Mutations at the interface of a small binder for Immunity protein 53

The target is Immunity protein 53, and the binder is a minibinder of 68 residues. The site sets a mixed chemical problem. Aromatic and greasy side chains lie close to a scatter of acids, a few lysines add positive charge, and the edge of a β-strand offers backbone groups that need hydrogen-bonding partners. A binder therefore has to bury nonpolar surface, answer charges of both signs and pair with a strand at the same time. All structures and binding verdicts given here are computed, not measured.

Target sequence: MDQALYSEVTLKYLIQNHIEFSENVDFKEDKSFECSVKSMSGNRFLWISTYDLEITIGFENSEKECDWHFHIGSSGGNNQHEELKELTKELNKILSNEQVFILENDKYIPFDKNERSAVKENKKLFVWGEI

Starting binder sequence: SLEELKQVRRSANFFARRKGLKFEIYEEDGELKARFLDDDGNVRYEMVPTPRGYEVYKNGVVAHYIIN

Co-folded model of the target and the binder:
Amino acid sequence: MDQALYSEVTLKYLIQNHIEFSENVDFKEDKSFECSVKSMSGNRFLWISTYDLEITIGFENSEKECDWHFHIGSSGGNNQHEELKELTKELNKILSNEQVFILENDKYIPFDKNERSAVKENKKLFVWGEI
Amino acid sequence: SLEELKQVRRSANFFARRKGLKFEIYEEDGELKARFLDDDGNVRYEMVPTPRGYEVYKNGVVAHYIIN
């Protein structure tokens, strides 16, 4: 698939489901884009990228220092429609304060509350609305 | 494995692009890793595999988490 078409289809779908990303879209020379929304405190951005025919999401600060990123669909060649459904689901989890984060080494890291492994530390948990 | 190499390369390439760095993939103790170099050839970051994906280190401290 052509990078420009991949980016256009992704952006259109993204804005249909999450209009807040339309305010800060930056198309690159390779025809990929980056866009973001700012957290309540302004300390982080939830960003999205279409670089190299792949949808990537993560947190970064104003210095473009990232906390984490995640590649949607594990492989960027299956089915863009299924990737977009997964993207929307992950964004909904974050933006609705369902995704929990743990603060580790000054990084907010996704914490899966359904993990069966015991958590022994008294670490503070955060949701998007608290970042 | 071939799939492991593809994944390491994609993740390293993404990180390197965002930082304006070059990268090299290498094998150490049976694991595929990456190092990120500036234009002078100085190593600025190291990427190592983890159960969740990768961690990128700067001067021995985790600077970035990559989740697969």
């Amino acid at each position: 698939m052509d990078q420009a078409l991949y980016s256009e289809v992704t952006l259109k779908y993204l804005i249909q489901n999450h209009i807040e990303f339309s305010e800060n879209v930056d198309f690159k020379e390779d025809k990929s884009f980056e866009c973001s929304v700012k957290s309540m405190s302004g300390n982080r951005f939830l960003w999205i990228s279409t670089y190299d025919l792949e949808i990537t999401i993560g947190f970064e600060n104003s210095e473009k220092e990232c906390d984490w990123h995640f590649h949607i669909g594990s492989s960027g060649g299956n089915n863009q429609h299924e990737e977009l459904k997964e993207l929307t689901k992950e964004l909904n989890k974050i933006l609705s304060n369902e995704q929990v984060f743990i603060l580790e080494n000054d990084k907010y890291i996704p914490f899966d509350k359904n993990e069966r492994s015991a958590v022994k530390e008294n670490k503070k948990l955060f949701v998007w609305g608290e970042i | 494995s071939l799939e492991e190499l593809k994944q390491v390369r994609r993740s390293a390439n993404f990180f390197a692009r965002r930082k304006g760095l070059k990268f090299e993939i290498y094998e150490e103790d049976g694991e595929l890793k990456a190092r990120f170099l500036d234009d002078d050839g100085n190593v600025r970051y190291e990427m190592v595999p983890t159960p969740r994906g990768y961690e990128v280190y700067k001067n021995g401290v985790v600077a970035h988490y990559i989740i697969n």

In the starting design, two binder elements do most of the work: the first helix and the last strand, strand 5. On the helix, F14 sits among the target's W47, S49, Y51, T56 and H69. Around it, R10 forms a salt bridge with E54, R17 with D30, and R18 with both E34 and E60, while N13 hydrogen-bonds to Y51. On the strand, Y65 and I67 pair backbone to backbone with the target's D67 and H69. The side chain of Y65 lies against W68, K107 and I109, that of I67 against F70 and P110, and I66 rests on H69. Between these elements, the loop residue R52 hydrogen-bonds to the backbone of P110. This is the first working design.

Against the target, the variant with K to R at position 19 is predicted to perform on par with the working design, which stays unchanged. Position 19 is near the end of the binder's first helix, where K19 only grazes the target's K64 and E65. The model does not place R19 reliably, so its new contacts are unknown. The mutation keeps the positive charge, and the original contact is slight, which probably explains why little changes.

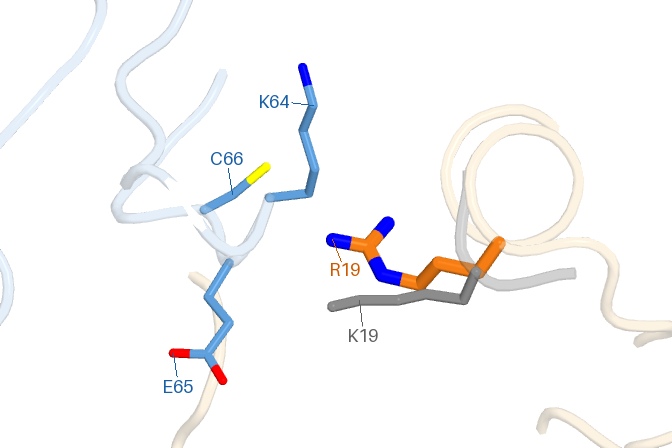
K to R at position 19, with the old side chain in gray, the new one in orange and the target's K64, E65 and C66 in blue. Throughout, dashed lines are the polar contacts of just the one model drawn; the description keeps to bonds found in a majority of the models.

With R to Q at position 18, the predicted bond with the target is about as strong as in the working design, and the mutation is not carried forward. R18, also on the first helix, bridges the target's E34 and E60 and lies against W47, but it is close to the like-charged K64 as well. Q18 has no dependable modelled position. Glutamine is neutral, so it gives up the attraction to the acids and the repulsion from K64 together, and these losses may roughly cancel.

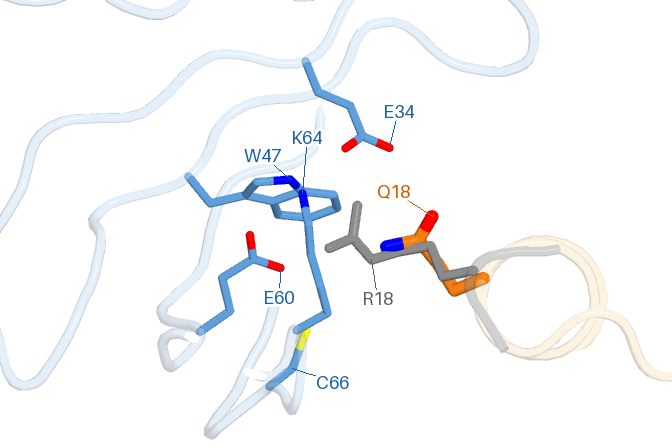
R to Q at position 18, shown with the target's E34, W47, E60, K64 and C66.

The design with K to Y at position 19 is compared with the working design, and its predicted binding is judged equivalent, so K19 stays. The new tyrosine gains a hydrogen bond to the backbone of the target's K64, where lysine had only a glancing contact. Elsewhere, the binder's I67 loses its contact with F70. The small gain and the distant loss may offset each other, though the contacts alone cannot settle this.

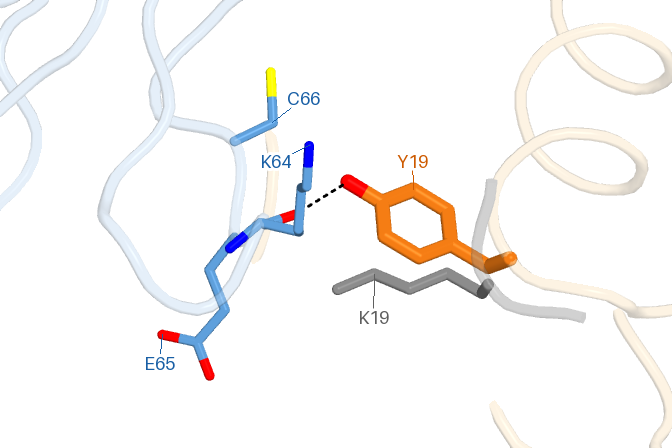
K to Y at position 19, shown with the target's K64, E65 and C66.

Under Q to H at position 7, predicted binding to the target is essentially unaffected, and the working design keeps Q7. This helix residue makes no lasting contact with the target, either as glutamine or as histidine. R10 picks up a contact with the target's H71, but that brings no clear predicted benefit. A side chain that does not engage the target probably has little direct influence on binding.

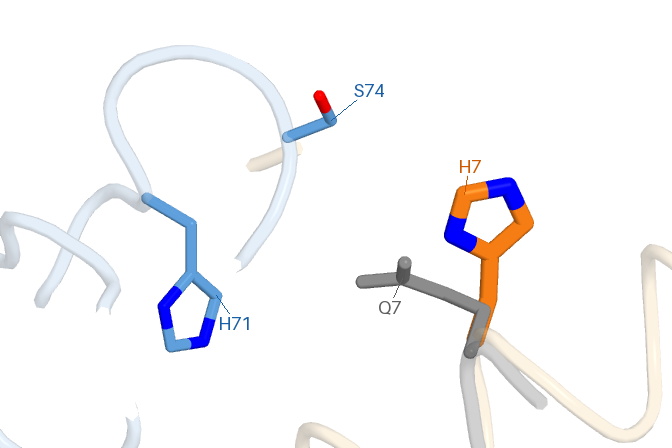
Q to H at position 7, shown with the target's H71 and S74.

Against the target, the variant with N to E at position 68 is expected to perform about as well as the working design, which is retained. Position 68 is the binder's last residue, at the end of strand 5. Both N68 and E68 make only marginal contact with the target's F70 and H71, while the neighboring I67 loses its contact with F70. The new negative charge finds no partner here, which probably explains the lack of a gain.

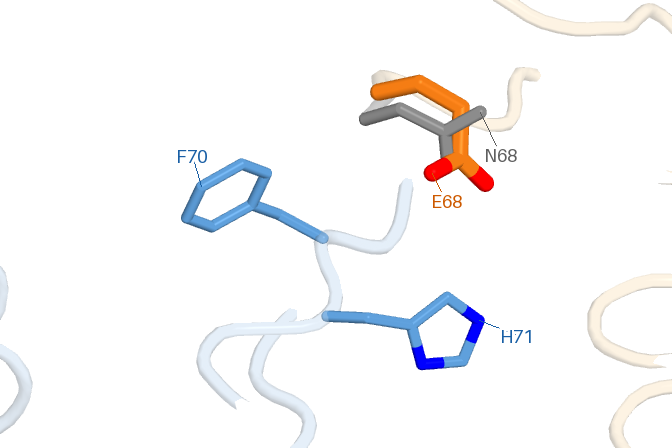
N to E at position 68, shown with the target's F70 and H71.

With N to F at position 68, the modelled bond with the target is again about as strong as in the working design, and N68 remains. The phenylalanine brushes F70 and S74 where asparagine brushed F70 and H71, and I67 once more loses its contact with F70. A large aromatic ring could in principle add nonpolar contact, but in this model it hardly engages the target, so its size probably counts for little.

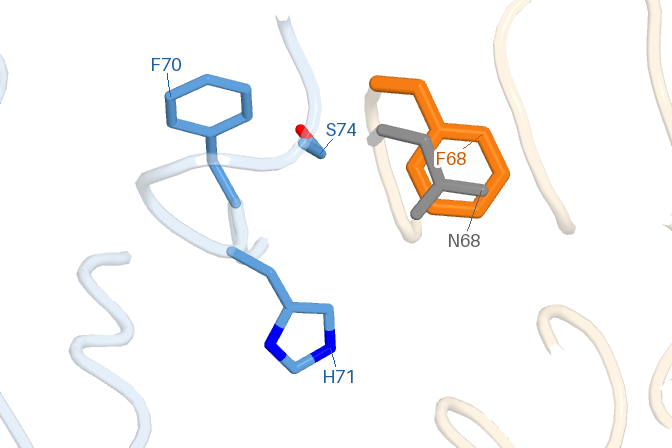
N to F at position 68, shown with the target's F70, H71 and S74.

The design with H to E at position 64 is compared with the working design, and its predicted binding is judged better. It becomes the new working design, so E64 is carried forward. On strand 5, H64 touches the target's C66 and H69 and hydrogen-bonds to H69. E64 keeps the contact with C66 and the hydrogen bond, but no longer lies against H69. The contact list therefore shows no gain. One possible reason is charge, since an acid suits a histidine that can carry positive charge.

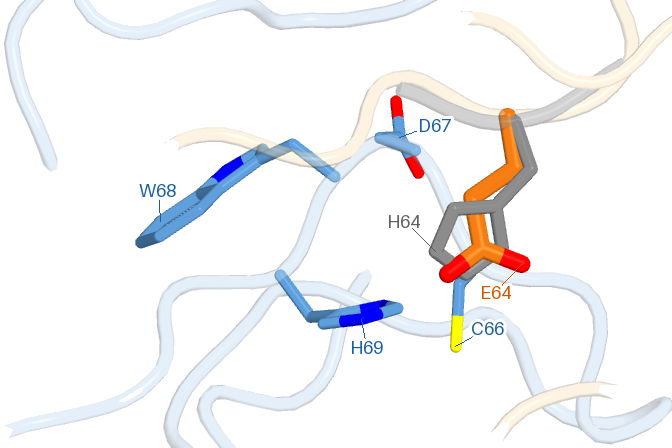
H to E at position 64, shown with the target's C66, D67, W68 and H69.

Under R to L at position 10, F to Y at position 14 and R to S at position 18, made together, predicted binding to the target is far worse, and all three are dropped. In the working design, R10 bridges E54, R18 bridges E34 and E60 and lies against W47, and F14 fills a space among W47, Y51, T56, H69 and H71. None of the three replacements is placed with confidence. The set removes two positive charges that face acids and adds a polar group to the buried ring, and any of these changes could contribute. The trial cannot separate them.

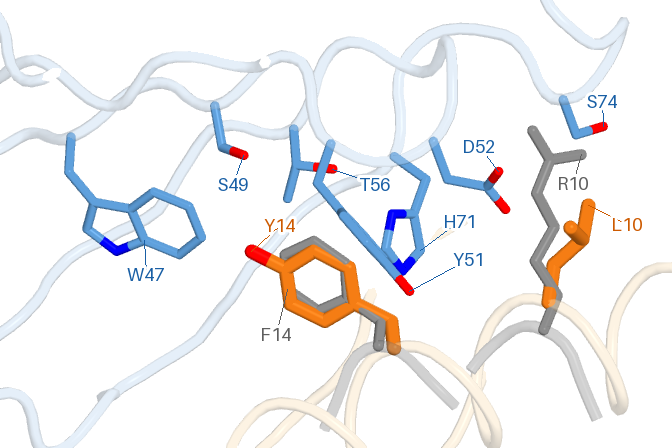
F to Y at position 14 and R to L at position 10, shown with the target's W47, S49, Y51, D52, T56, H71 and S74.

Against the target, the variant combining F to R at position 14, Y to D at position 65 and N to Q at position 68 is predicted to perform far worse than the working design, which stands. F14 loses its place among the aromatic residues, and Y65 had paired its backbone with D67 and H69 while its side chain touched W68, K107 and I109 and hydrogen-bonded to N105. N68 contributed little. The new residues have no trustworthy positions. Putting charge where two aromatic side chains made broad contact is a likely cause, but the share of each mutation is unknown.

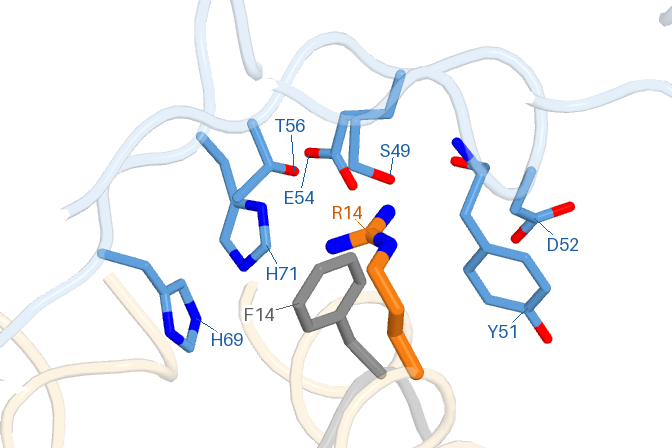
F to R at position 14, with the variant laid onto the earlier design's pose and the target's S49, Y51, D52, E54, T56, H69 and H71 drawn.

With R to V at position 17, Y to N at position 65 and I to T at position 66, the predicted bond with the target is far weaker than in the working design, and none of the three is kept. R17 had bridged the target's D30 and touched Y51, Y65 had its strand pairing and side-chain contacts, and I66 rested on H69. The model gives no clear view of the replacements. Together they shrink all three side chains, so lost contact area is a reasonable suspect, with no way to single out one position.

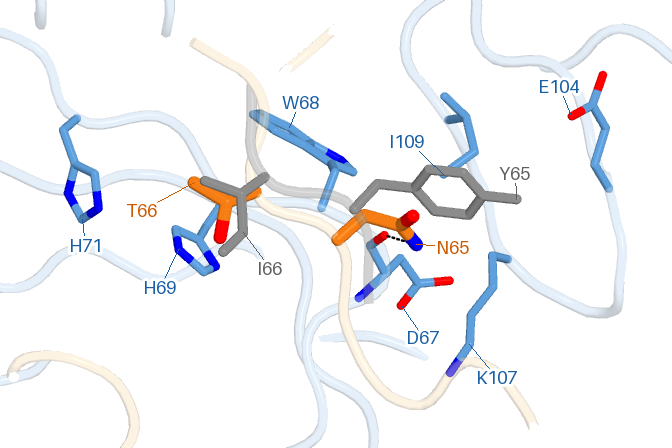
Y to N at position 65 and I to T at position 66, shown with the target's D67, W68, H69, H71, E104, K107 and I109.

The design with F to E at position 14, R to V at position 17 and I to M at position 67 is compared with the working design, and its predicted binding is judged far worse, so the working design is unchanged. F14 and R17 lose the helix contacts already described, and I67 had paired with the backbone of H69 while touching W68, F70 and P110. The new side chains cannot be located reliably. An acid in place of F14 is poorly suited to an aromatic setting and may do much of the harm, but the three effects remain entangled.

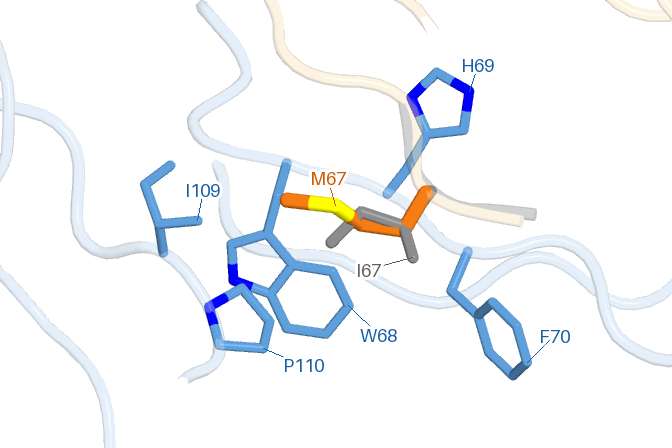
I to M at position 67, shown with the target's W68, H69, F70, I109 and P110.

Under I to F at position 66, predicted binding to the target is far worse, and I66 is retained. Here a single mutation carries the whole effect. I66, on strand 5, rests on the target's H69, and F66 has no dependable modelled position. Phenylalanine is also nonpolar, so the loss is unlikely to be about polarity. The larger ring probably does not fit where isoleucine does.

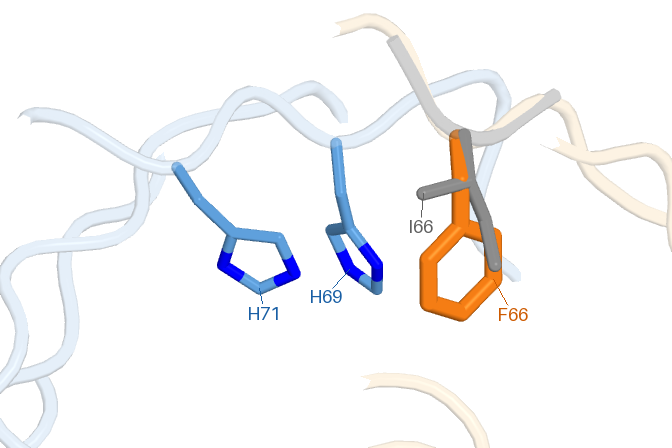
I to F at position 66, shown with the target's H69 and H71.

Against the target, the variant with R to Y at position 17 is predicted to perform better than the working design. It takes over as the working design, now carrying Y17 alongside E64. The helix residue R17 had a salt bridge with D30 and a contact with Y51. Y17 gives up the salt bridge but keeps the contact with Y51, and the nearby N13 now hydrogen-bonds to D52. An aromatic side chain is a natural partner for Y51, which may outweigh the lost charge pair.

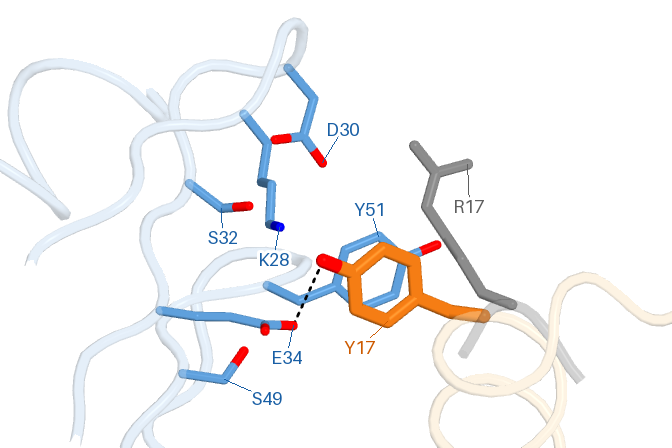
R to Y at position 17, shown with the target's K28, D30, S32, E34, S49 and Y51.

With N to R at position 68, the computed bond with the target is about as strong as in the working design, and N68 stays for now. The arginine at the end of the strand only skims F70, much as asparagine skimmed F70 and H71. Its positive charge finds no acidic partner in this model, which fits the flat result.

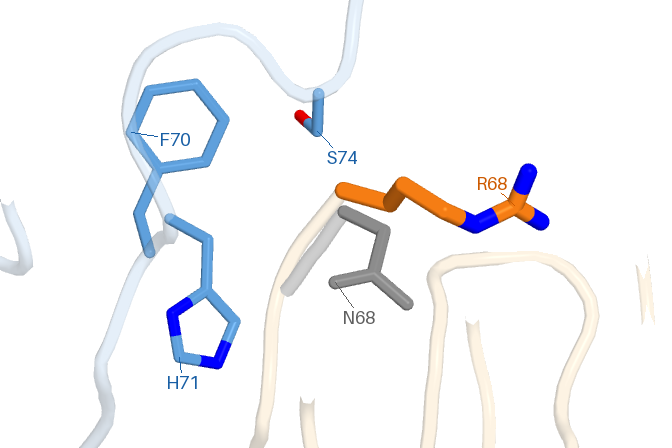
N to R at position 68, shown with the target's F70, H71 and S74.

The design with I to R at position 67 is compared with the working design, and its predicted binding is judged worse, so I67 is kept. The backbone pairing with the target's H69 survives the mutation. The side chain, however, exchanges its contact with P110 for one with F70. Replacing a nonpolar side chain with a charged one beside nonpolar neighbors probably carries a cost in this design.

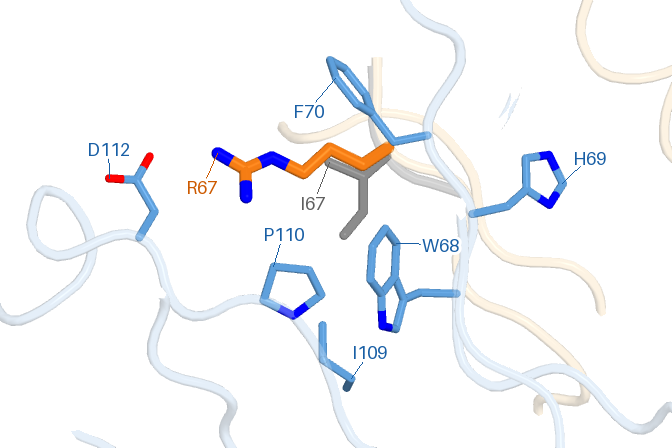
I to R at position 67, shown with the target's W68, H69, F70, I109, P110 and D112.

Under E to F at position 3, R to K at position 10 and R to I at position 18, made together, predicted binding to the target is far worse, and all three are left out. Position 3 has no lasting target contact before or after. K10 keeps its charge but only skims E54, where R10 had a salt bridge. I18 merely grazes E34, losing the bridges to E34 and E60 and the contact with W47, and N13 loses its hydrogen bond to D52. Weaker pairing with the target's acids is the likely theme, though the trial does not show which mutation matters most.

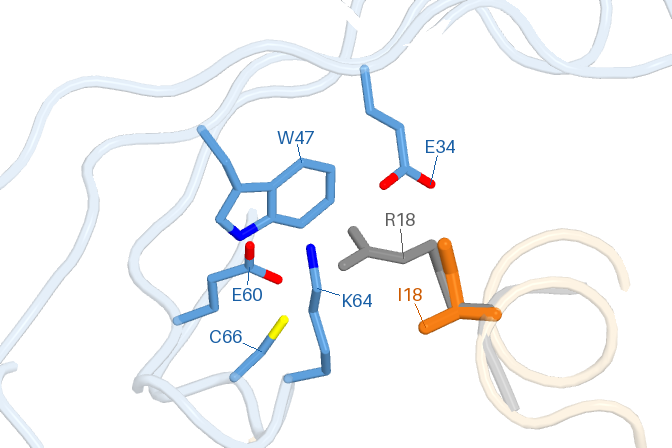
R to I at position 18, shown with the target's E34, W47, E60, K64 and C66.

Against the target, the variant combining N to D at position 13, Y to T at position 65 and N to R at position 68 is predicted to perform better than the working design. All three mutations are carried forward, joining Y17 and E64. D13 hydrogen-bonds to Y51, although it sits near the like-charged D52. T65 keeps the backbone pairing with D67 and H69 and the contact with W68, but gives up K107, I109 and N105. R68 now forms a salt bridge with E54 and touches H71, while I67 regains F70 and adds backbone pairing with H71. The new charge pair and the longer strand pairing may both help. R68 alone made no clear difference earlier, so the gain belongs to the combination.

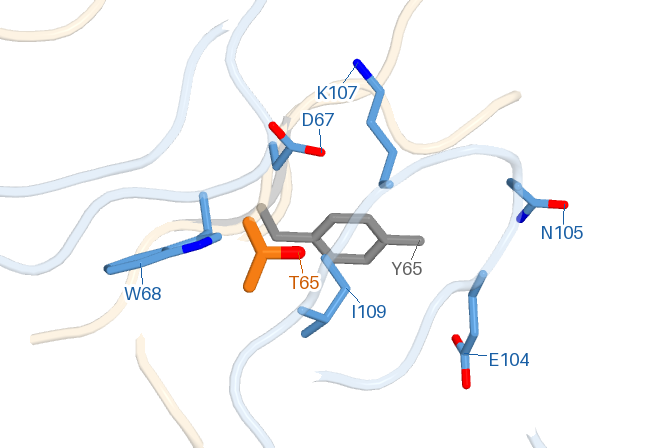
Y to T at position 65, shown with the target's D67, W68, E104, N105, K107 and I109.

With I to R at position 67, now tried in this new setting, the predicted bond with the target is about as strong as in the working design, and I67 is kept. R67 retains the backbone pairing with H69 and H71 and the contact with F70, but loses P110. R52 also loses its hydrogen bond to the backbone of P110, and T65 its contact with W68. The contacts do not explain why the same mutation is tolerated here after costing something before. The extra pairing with H71 may cushion it.

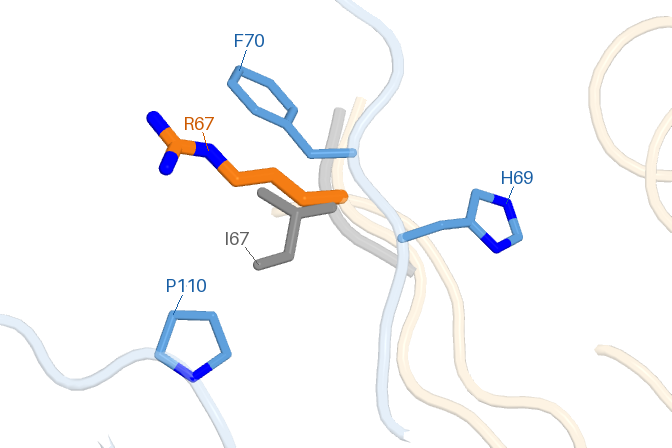
I to R at position 67, shown with the target's H69, F70 and P110.

The best design overall is therefore the one carrying D13, Y17, E64, T65 and R68, and it is predicted to bind far better than the starting design.

Final design sequence: SLEELKQVRRSADFFAYRKGLKFEIYEEDGELKARFLDDDGNVRYEMVPTPRGYEVYKNGVVAETIIR

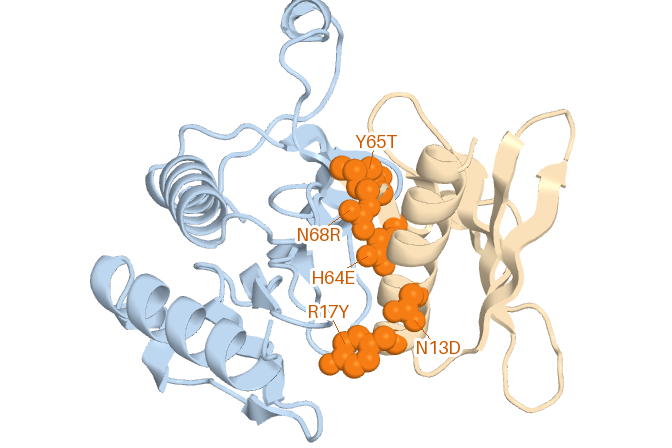
The whole final complex, with the target in pale blue, the binder in pale orange and the side chains that differ from the start as orange spheres.

Taken together, the predictions favor a binder that meets this target with a nonpolar center, well-placed charges and a paired strand. On the helix, position 14 appears to call for phenylalanine, which sits among W47, Y51, T56, H69 and H71. Tyrosine, arginine and glutamate there all appear in designs that are far worse, though always with other mutations. Position 17 favors tyrosine against Y51, while valine appears only in failing combinations. Position 10 is best left as arginine, facing D52 and E54. Position 18 suits arginine between E34 and E60, although glutamine alone is tolerated, so this charge is useful rather than proven essential.

On the strand, backbone pairing with D67, H69 and H71 is the feature to protect. Position 66 wants isoleucine, and the larger phenylalanine is the clearest single mutation to avoid. Position 67 favors a nonpolar side chain near F70 and P110, with arginine costly in one setting and neutral in another. Position 64 favors glutamate beside H69. Threonine is acceptable at position 65 within the winning combination, whereas aspartate and asparagine appear only in poor ones. Position 68 tolerates many side chains, and arginine seems useful only when it can reach E54. Positions 7 and 19 offer little leverage in the changes tried. The predictions advise most strongly against crowding position 66, and more tentatively against placing charge at position 14 or stripping several of the helix's arginines at once.